A minibinder against an Akkermansia PEGA domain-containing protein

The starting design was a 91-residue helical minibinder lying across strands and loops of a PEGA domain-containing protein from Akkermansia. The structures and binding outcomes described here all come from computation, not experiment.

The target sequence, possibly one domain of the protein: MTIRSIPSGASLRVNGEYVGQAPATLSLNRHKPIHVAADKPGYYSAEKTFHPEMTTGGAILWGLNNEKSKNFKTDTLTIRLKKRNSEAPPLEKLPPAWEQGHKL

The starting binder: SLNLSKEEIIEILEKLIKTYKQMVEGNPDYKKEFGVYIRSYEVLREYLKKVDKIDKEFMKGLLPYFKYMAENNPNDKYIRAVYDFVVRYSQ

Predicted starting complex, target first:
Amino acid sequence: MTIRSIPSGASLRVNGEYVGQAPATLSLNRHKPIHVAADKPGYYSAEKTFHPEMTTGGAILWGLNNEKSKNFKTDTLTIRLKKRNSEAPPLEKLPPAWEQGHKL
Amino acid sequence: SLNLSKEEIIEILEKLIKTYKQMVEGNPDYKKEFGVYIRSYEVLREYLKKVDKIDKEFMKGLLPYFKYMAENNPNDKYIRAVYDFVVRYSQ
């Protein structure tokens, strides 16, 4: 399964695990939902659960209640990120760690 | 969630720091943005490990950073929990 982002290059987590940057090609269980989270600077983080669909051949071979009756119709999943217009506060304004008798 | 302990917040901070460090290691171009996340979470973690009584003014100084991160990650329960903690102790 290939997971890609729009815009490209988002940091990906798949089923809670960091897997690198989009596009990423992974060996995944195609009979179960796939949860994708994507993070890219300048964009809201995005997450989506992709659901496999019932196939006629799968339903006949495995029955309606078996997970193997479902599969993805494609080998590529796409997650879209929405652009944002805010910037990070400057690091120099971040308070230092608290210490007794601390800085001025 | 509501009324998480100082120790529970420290555990969440460790997970967030690890996650964003992995992202920066995977793409150094993201360090400018995600370095703000890492540093903000490290500052709060070290503060909570060292002080017995939380200073309201210190937490107010953190609030803009934690609000920024929560707004960028509206579906992340860990980021929300840490932000809610900062809000609670900044009032």

The binder's first helix rested on a strand surface formed by target Ser11, Arg13, Tyr18 and Asp39. Its second helix began against target Lys40 and Pro41, then ran alongside the third helix to hold the target's proline-rich tail, from about Ala88 to Trp98. The end of the third helix and the following loop met target Ser45 and Arg84. Each round was made from the best design so far, the parent.

The first round was F34Y+Y68W. Binder Phe34 had packed on target Asp39, Lys40 and Pro41, while Tyr68 had hydrogen-bonded to target Arg84 and the Ala88 backbone and lain along Ser86 to Pro89. With both swaps, the binder was predicted to grip better, and it became the parent. Tyr34 hydrogen-bonded to the target's Lys40 backbone, and Trp68 to its Glu87 backbone while covering Glu87 to Pro89. Aromatics that carry a donor plausibly suit loops with exposed carbonyls, though neither swap can be credited alone.

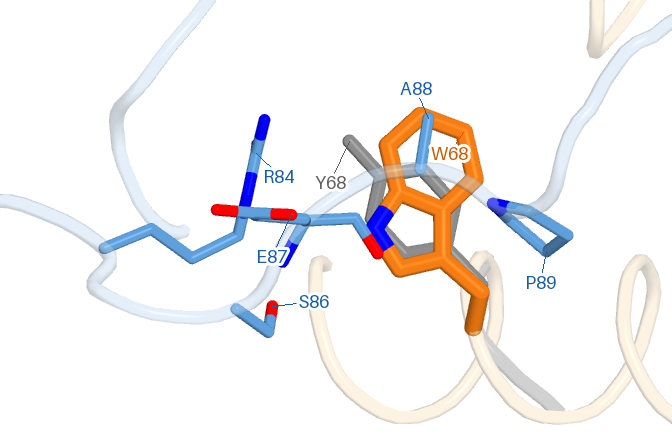
Y68W beside target Arg84 and Ser86 to Pro89, with the old side chain gray, the new one orange and target residues blue. Throughout, dashed lines are the polar contacts of just the one model drawn; the description keeps to bonds found in a majority of the models.

Next came N73Q, at a binder loop residue that had packed on and hydrogen-bonded to target Ser45. The predicted interface became far weaker, and no reliable bound arrangement emerged. Glutamine keeps the amide but adds a methylene, so reach probably mattered here.

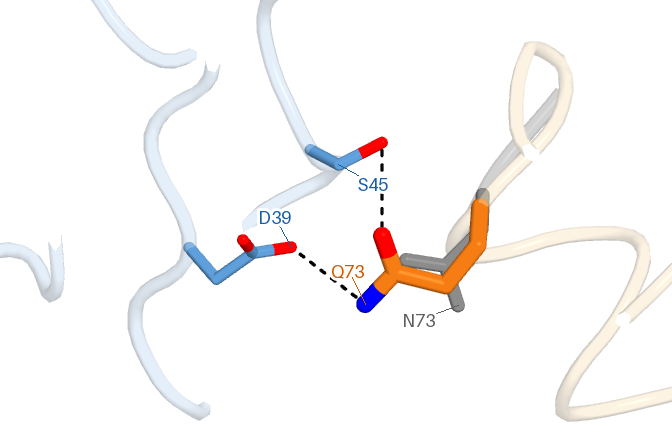
N73Q with target Asp39 and Ser45.

In Y20I+Y30A, binder Tyr20 had only grazed target Asp39, whereas Tyr30 had hydrogen-bonded to the target's Gly9 backbone and packed on Lys40 and Pro41. In predicted binding, the pair left the design far inferior to the parent. It could not be placed on the target with confidence. Losing the Tyr30 ring and hydroxyl is the obvious suspect, but Tyr20 may have supported the binder's own fold.

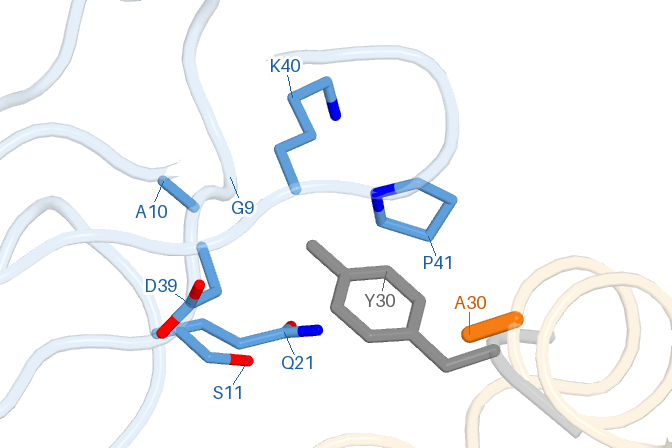
Y30A near target Gly9, Ser11, Lys40 and Pro41.

R39G+K53D replaced binder Arg39, which had packed on target Leu94 and Leu104 and hydrogen-bonded to the His102 backbone, and Lys53, which had no lasting contact. The modelled grip was about the same, so the parent stayed. Gly39 merely brushed target Ala97 and Trp98, and Asp53 found no steady partner. The arginine's contacts were apparently dispensable, at least in this pairing.

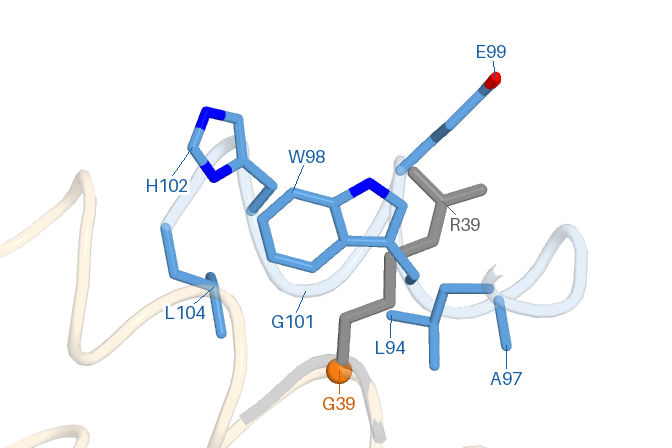
R39G with target Leu94, Ala97, Trp98, His102 and Leu104.

T19I changed a first-helix residue that had leaned on target Arg13. The computed interface became neither stronger nor weaker, and the swap was dropped. Ile19 leaned on the same arginine, suggesting that either branched side chain would serve.

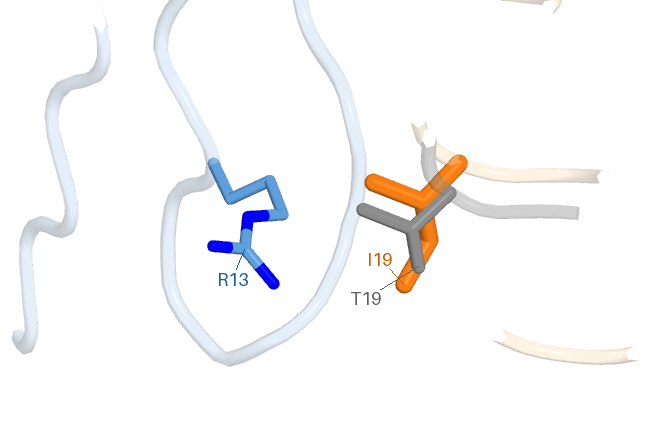
T19I with target Arg13.

N75F altered a binder loop residue lying just within reach of target Glu47. It put the binder on par with the parent in predicted binding and was not kept. Phe75 packed on that glutamate, but a carboxylate probably offers a greasy ring little reward.

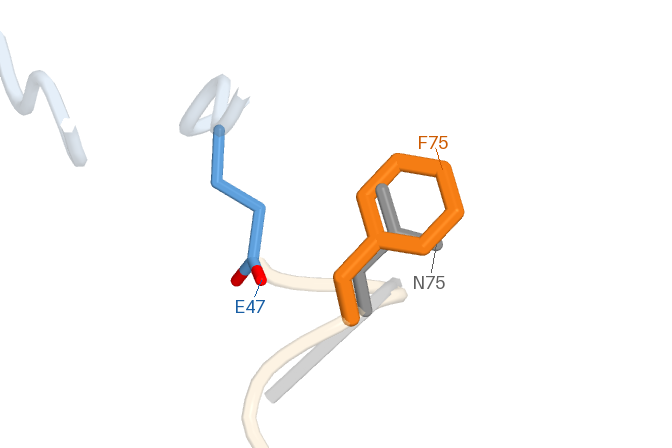
N75F with target Glu47.

M23Y+Y30A replaced binder Met23, which had packed on target Ser11, Arg13 and Asp39, along with Tyr30, the partner of target Gly9, Lys40 and Pro41. This binder was predicted to grip far worse. Again no dependable complex appeared. Both pairs containing Y30A had now lost the pose, which implicates Tyr30, although that swap was not tested alone and Tyr23 could have crowded the strand surface.

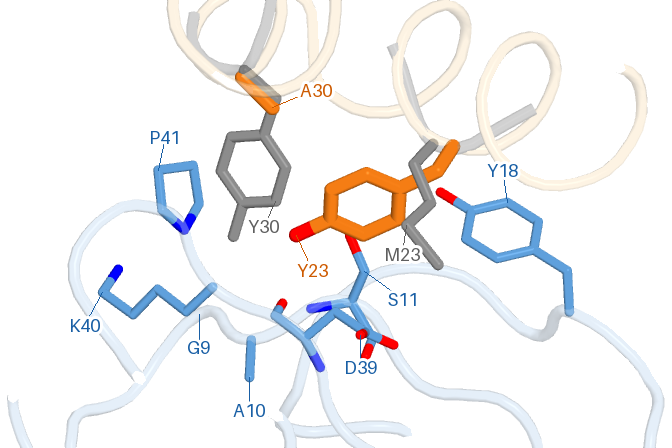
M23Y+Y30A laid onto the parent's pose, near target Gly9, Ser11, Tyr18, Asp39, Lys40 and Pro41.

P74L changed a binder proline in faint contact with target Ser45. Under this swap, the modelled interface became weaker. Leu74 made no steady contact, and nearby binder Asn72 lost its hydrogen bond to target Arg84. The proline may have worked indirectly, by stiffening the loop that presents Asn73.

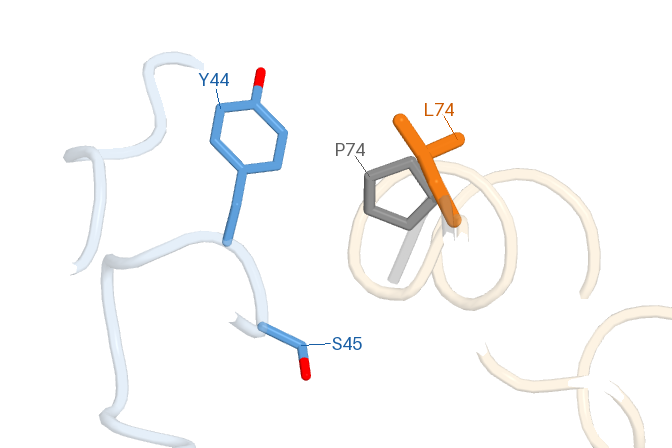
P74L with target Tyr44 and Ser45.

P64S changed a third-helix proline that had skimmed target Pro89. Predicted binding was level with the parent, which was retained. Ser64 skimmed the same residue, so the position seemed peripheral.

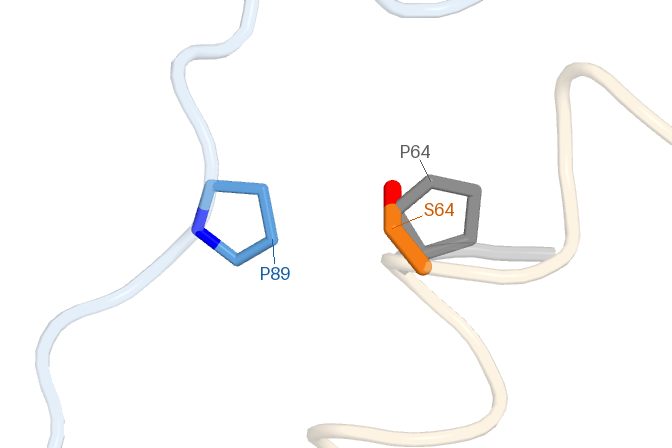
P64S with target Pro89.

F58Y added a hydroxyl to a binder ring that had packed on target Pro95. With it, the binder was expected to grip better, and this became the new parent. Tyr58 kept the Pro95 contact, reached target Leu104 and hydrogen-bonded to the Pro96 backbone. Prolines have no backbone NH, so a proline-rich stretch offers mainly carbonyls and nonpolar rings, and tyrosine could presumably use both.

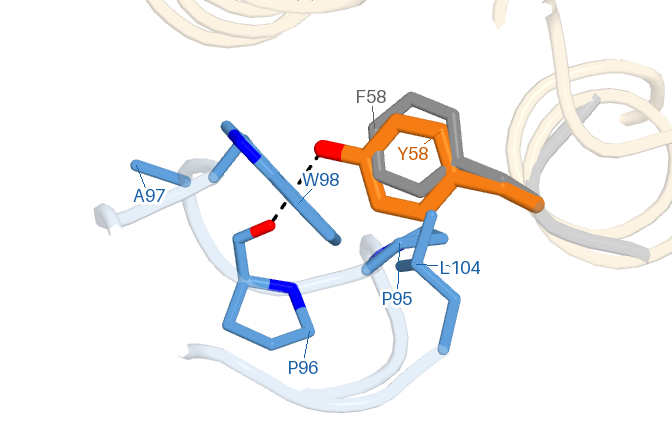
F58Y with target Pro95 to Trp98 and Leu104.

N73Y returned to the binder asparagine bonded to target Ser45. The predicted interface became far weaker. Tyr73 still packed on Ser45 and reached target Asp39 with a hydrogen bond, but the side-chain bond to the serine was gone. The new partner apparently did not make up for it.

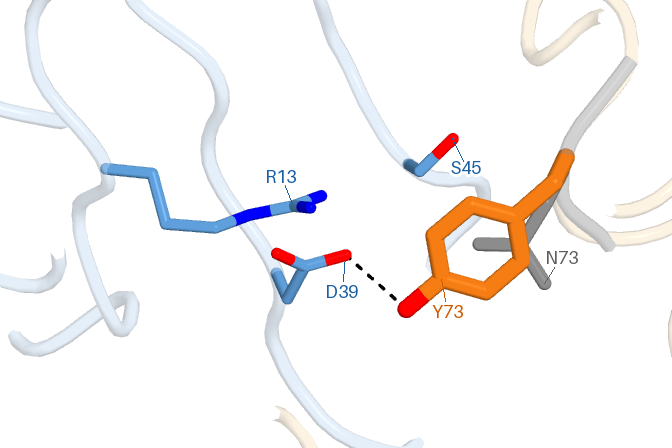
N73Y with target Arg13, Asp39 and Ser45.

N73R put a long, charged side chain at that same contact with target Ser45. In computed binding, it was far inferior to the parent. Arg73 formed salt bridges with target Asp39 and Glu47, but sat close to the like-charged Arg13 and lacked the serine hydrogen bond. Repulsion cannot explain the glutamine and tyrosine results, so the simpler inference is that all three were too long for a site that fitted asparagine.

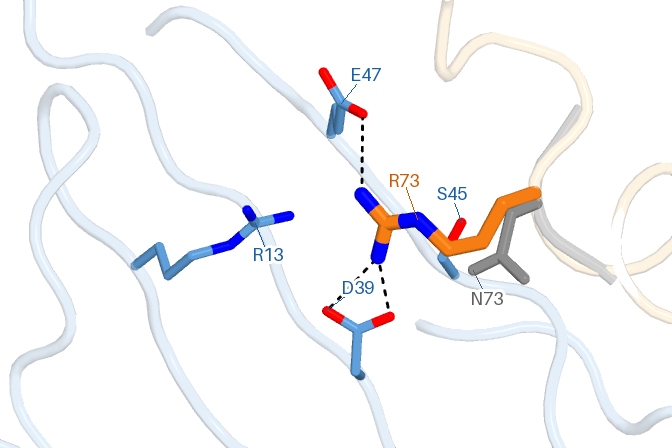
N73R with target Arg13, Asp39, Ser45 and Glu47.

Y65L replaced a binder tyrosine that had packed on target Pro89, Pro90, Lys93 and Leu94 and hydrogen-bonded to the Pro90 and Leu94 backbone. The predicted grip was worse. Leu65 only grazed target Leu91 and Trp98, and other binder contacts along the tail shifted. The ring and hydroxyl had probably pinned this stretch in a way leucine could not.

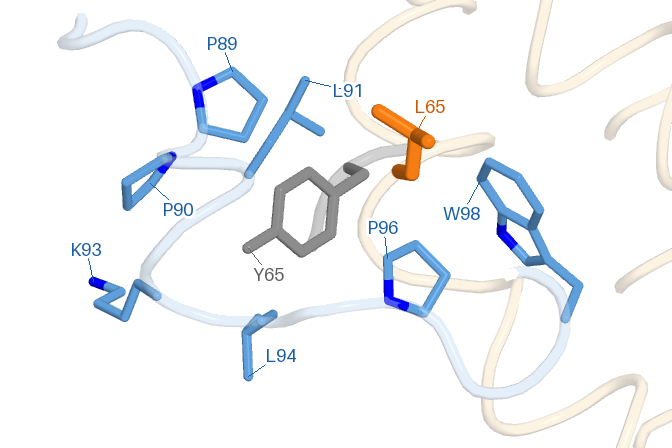
Y65L with target Pro89, Pro90, Leu91, Lys93, Leu94 and Trp98.

N72M changed a binder residue whose side chain had packed on and hydrogen-bonded to target Arg84, and whose backbone paired with that of Ser45. The modelled interface was neither stronger nor weaker, and the parent stood. Met72 packed on target Tyr44 and Arg84 and kept the backbone bond, so packing may have offset the lost polar contact.

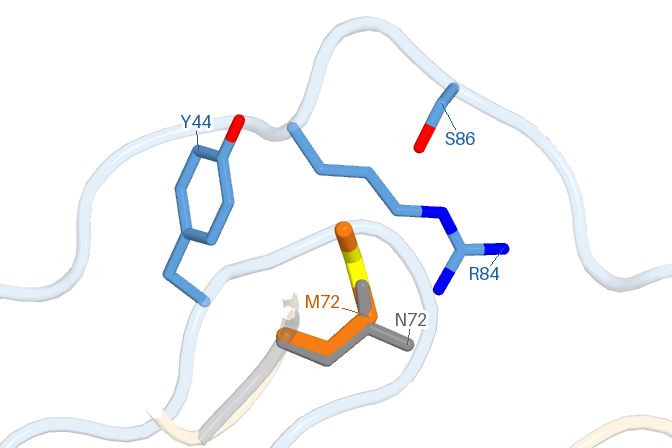
N72M with target Tyr44, Arg84 and Ser86.

Y47K replaced a second-helix tyrosine that had rested on target Trp98. In predicted binding it made the design superior to the parent, and it was carried forward. Lys47 packed on target Ala97, while binder Val43 gained contact with target Leu94, Tyr58 gained packing on Pro96, and Val51 left Trp98. No salt bridge appeared. A slimmer side chain may have let the tail settle, but the contacts do not clearly explain the gain.

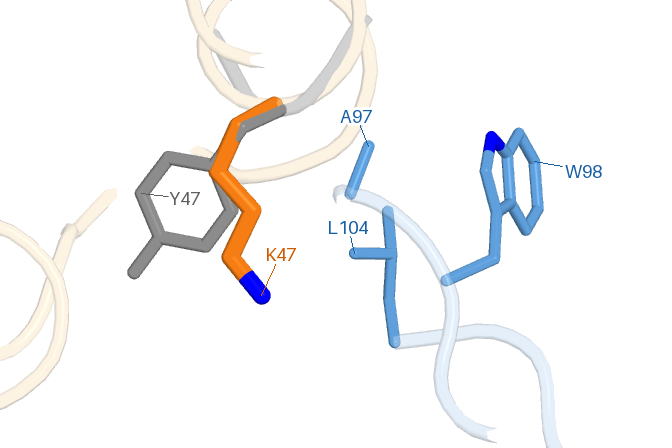
Y47K with target Ala97, Trp98 and Leu104.

In S40F+W68Q, binder Ser40 had packed on target Leu94, and Trp68 had covered target Arg84 and Glu87 to Pro89, with hydrogen bonds to Ser86 and the Glu87 backbone. With these swaps, the binder was predicted to grip far worse. No trustworthy pose remained. Phe40 might have crowded the tail, Gln68 might have offered too little surface, or both.

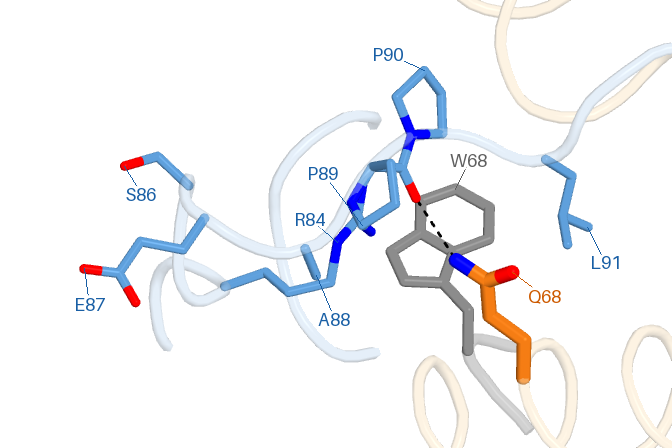
W68Q with target Arg84 and Ser86 to Leu91.

P64I revisited the binder proline at the fringe of target Pro89. The computed interface was essentially unchanged in strength, and the swap was not adopted. Ile64 did pack on Pro89, but as with serine, the side chain here seemed to count for little.

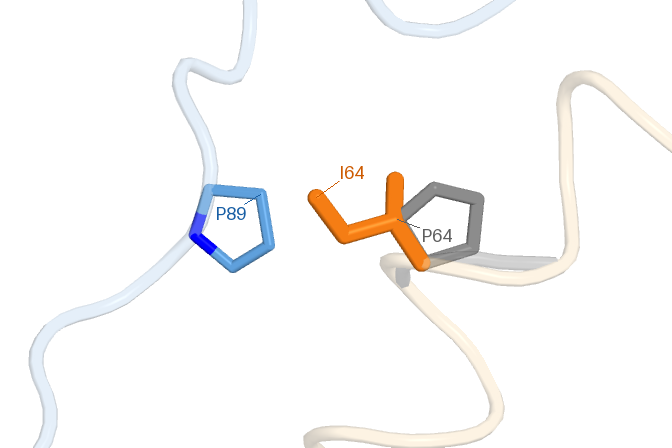
P64I with target Pro89.

The best design overall carried F34Y+Y47K+F58Y+Y68W. It was predicted to bind far better than the start, with a confidently modelled interface.

Its sequence: SLNLSKEEIIEILEKLIKTYKQMVEGNPDYKKEYGVYIRSYEVLREKLKKVDKIDKEYMKGLLPYFKWMAENNPNDKYIRAVYDFVVRYSQ

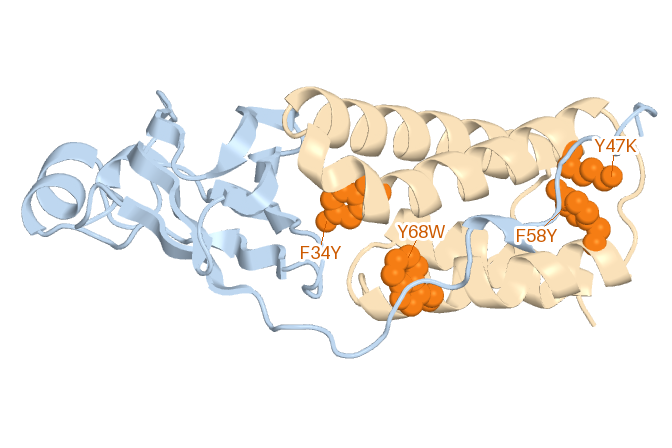
The final complex, with the target pale blue, the binder pale orange and side chains that differ from the start as orange spheres.

For this target, the predictions favor aromatic side chains that pack on prolines while hydrogen-bonding to exposed backbone. Along the target's tail, that means binder Tyr65 at Pro89 to Leu94 and Tyr58 at Pro95 and Pro96. Binder Trp68 at target Glu87 to Pro89, and Tyr30 and Tyr34 around target Lys40 and Pro41, fit the same pattern, though the evidence for them comes from paired swaps. The predictions also favor the short amide of binder Asn73 against target Ser45, with Pro74 beside it, and lysine over tyrosine at binder position 47, near target Ala97.

Binder positions 19, 64, 72 and 75 tolerated the swaps tried, as did 39 and 53 together, without predicted gain. The things to avoid are longer side chains at binder position 73, even ones that make salt bridges, leucine at 65 or 74, and combinations that strip the ring from 30 or 68.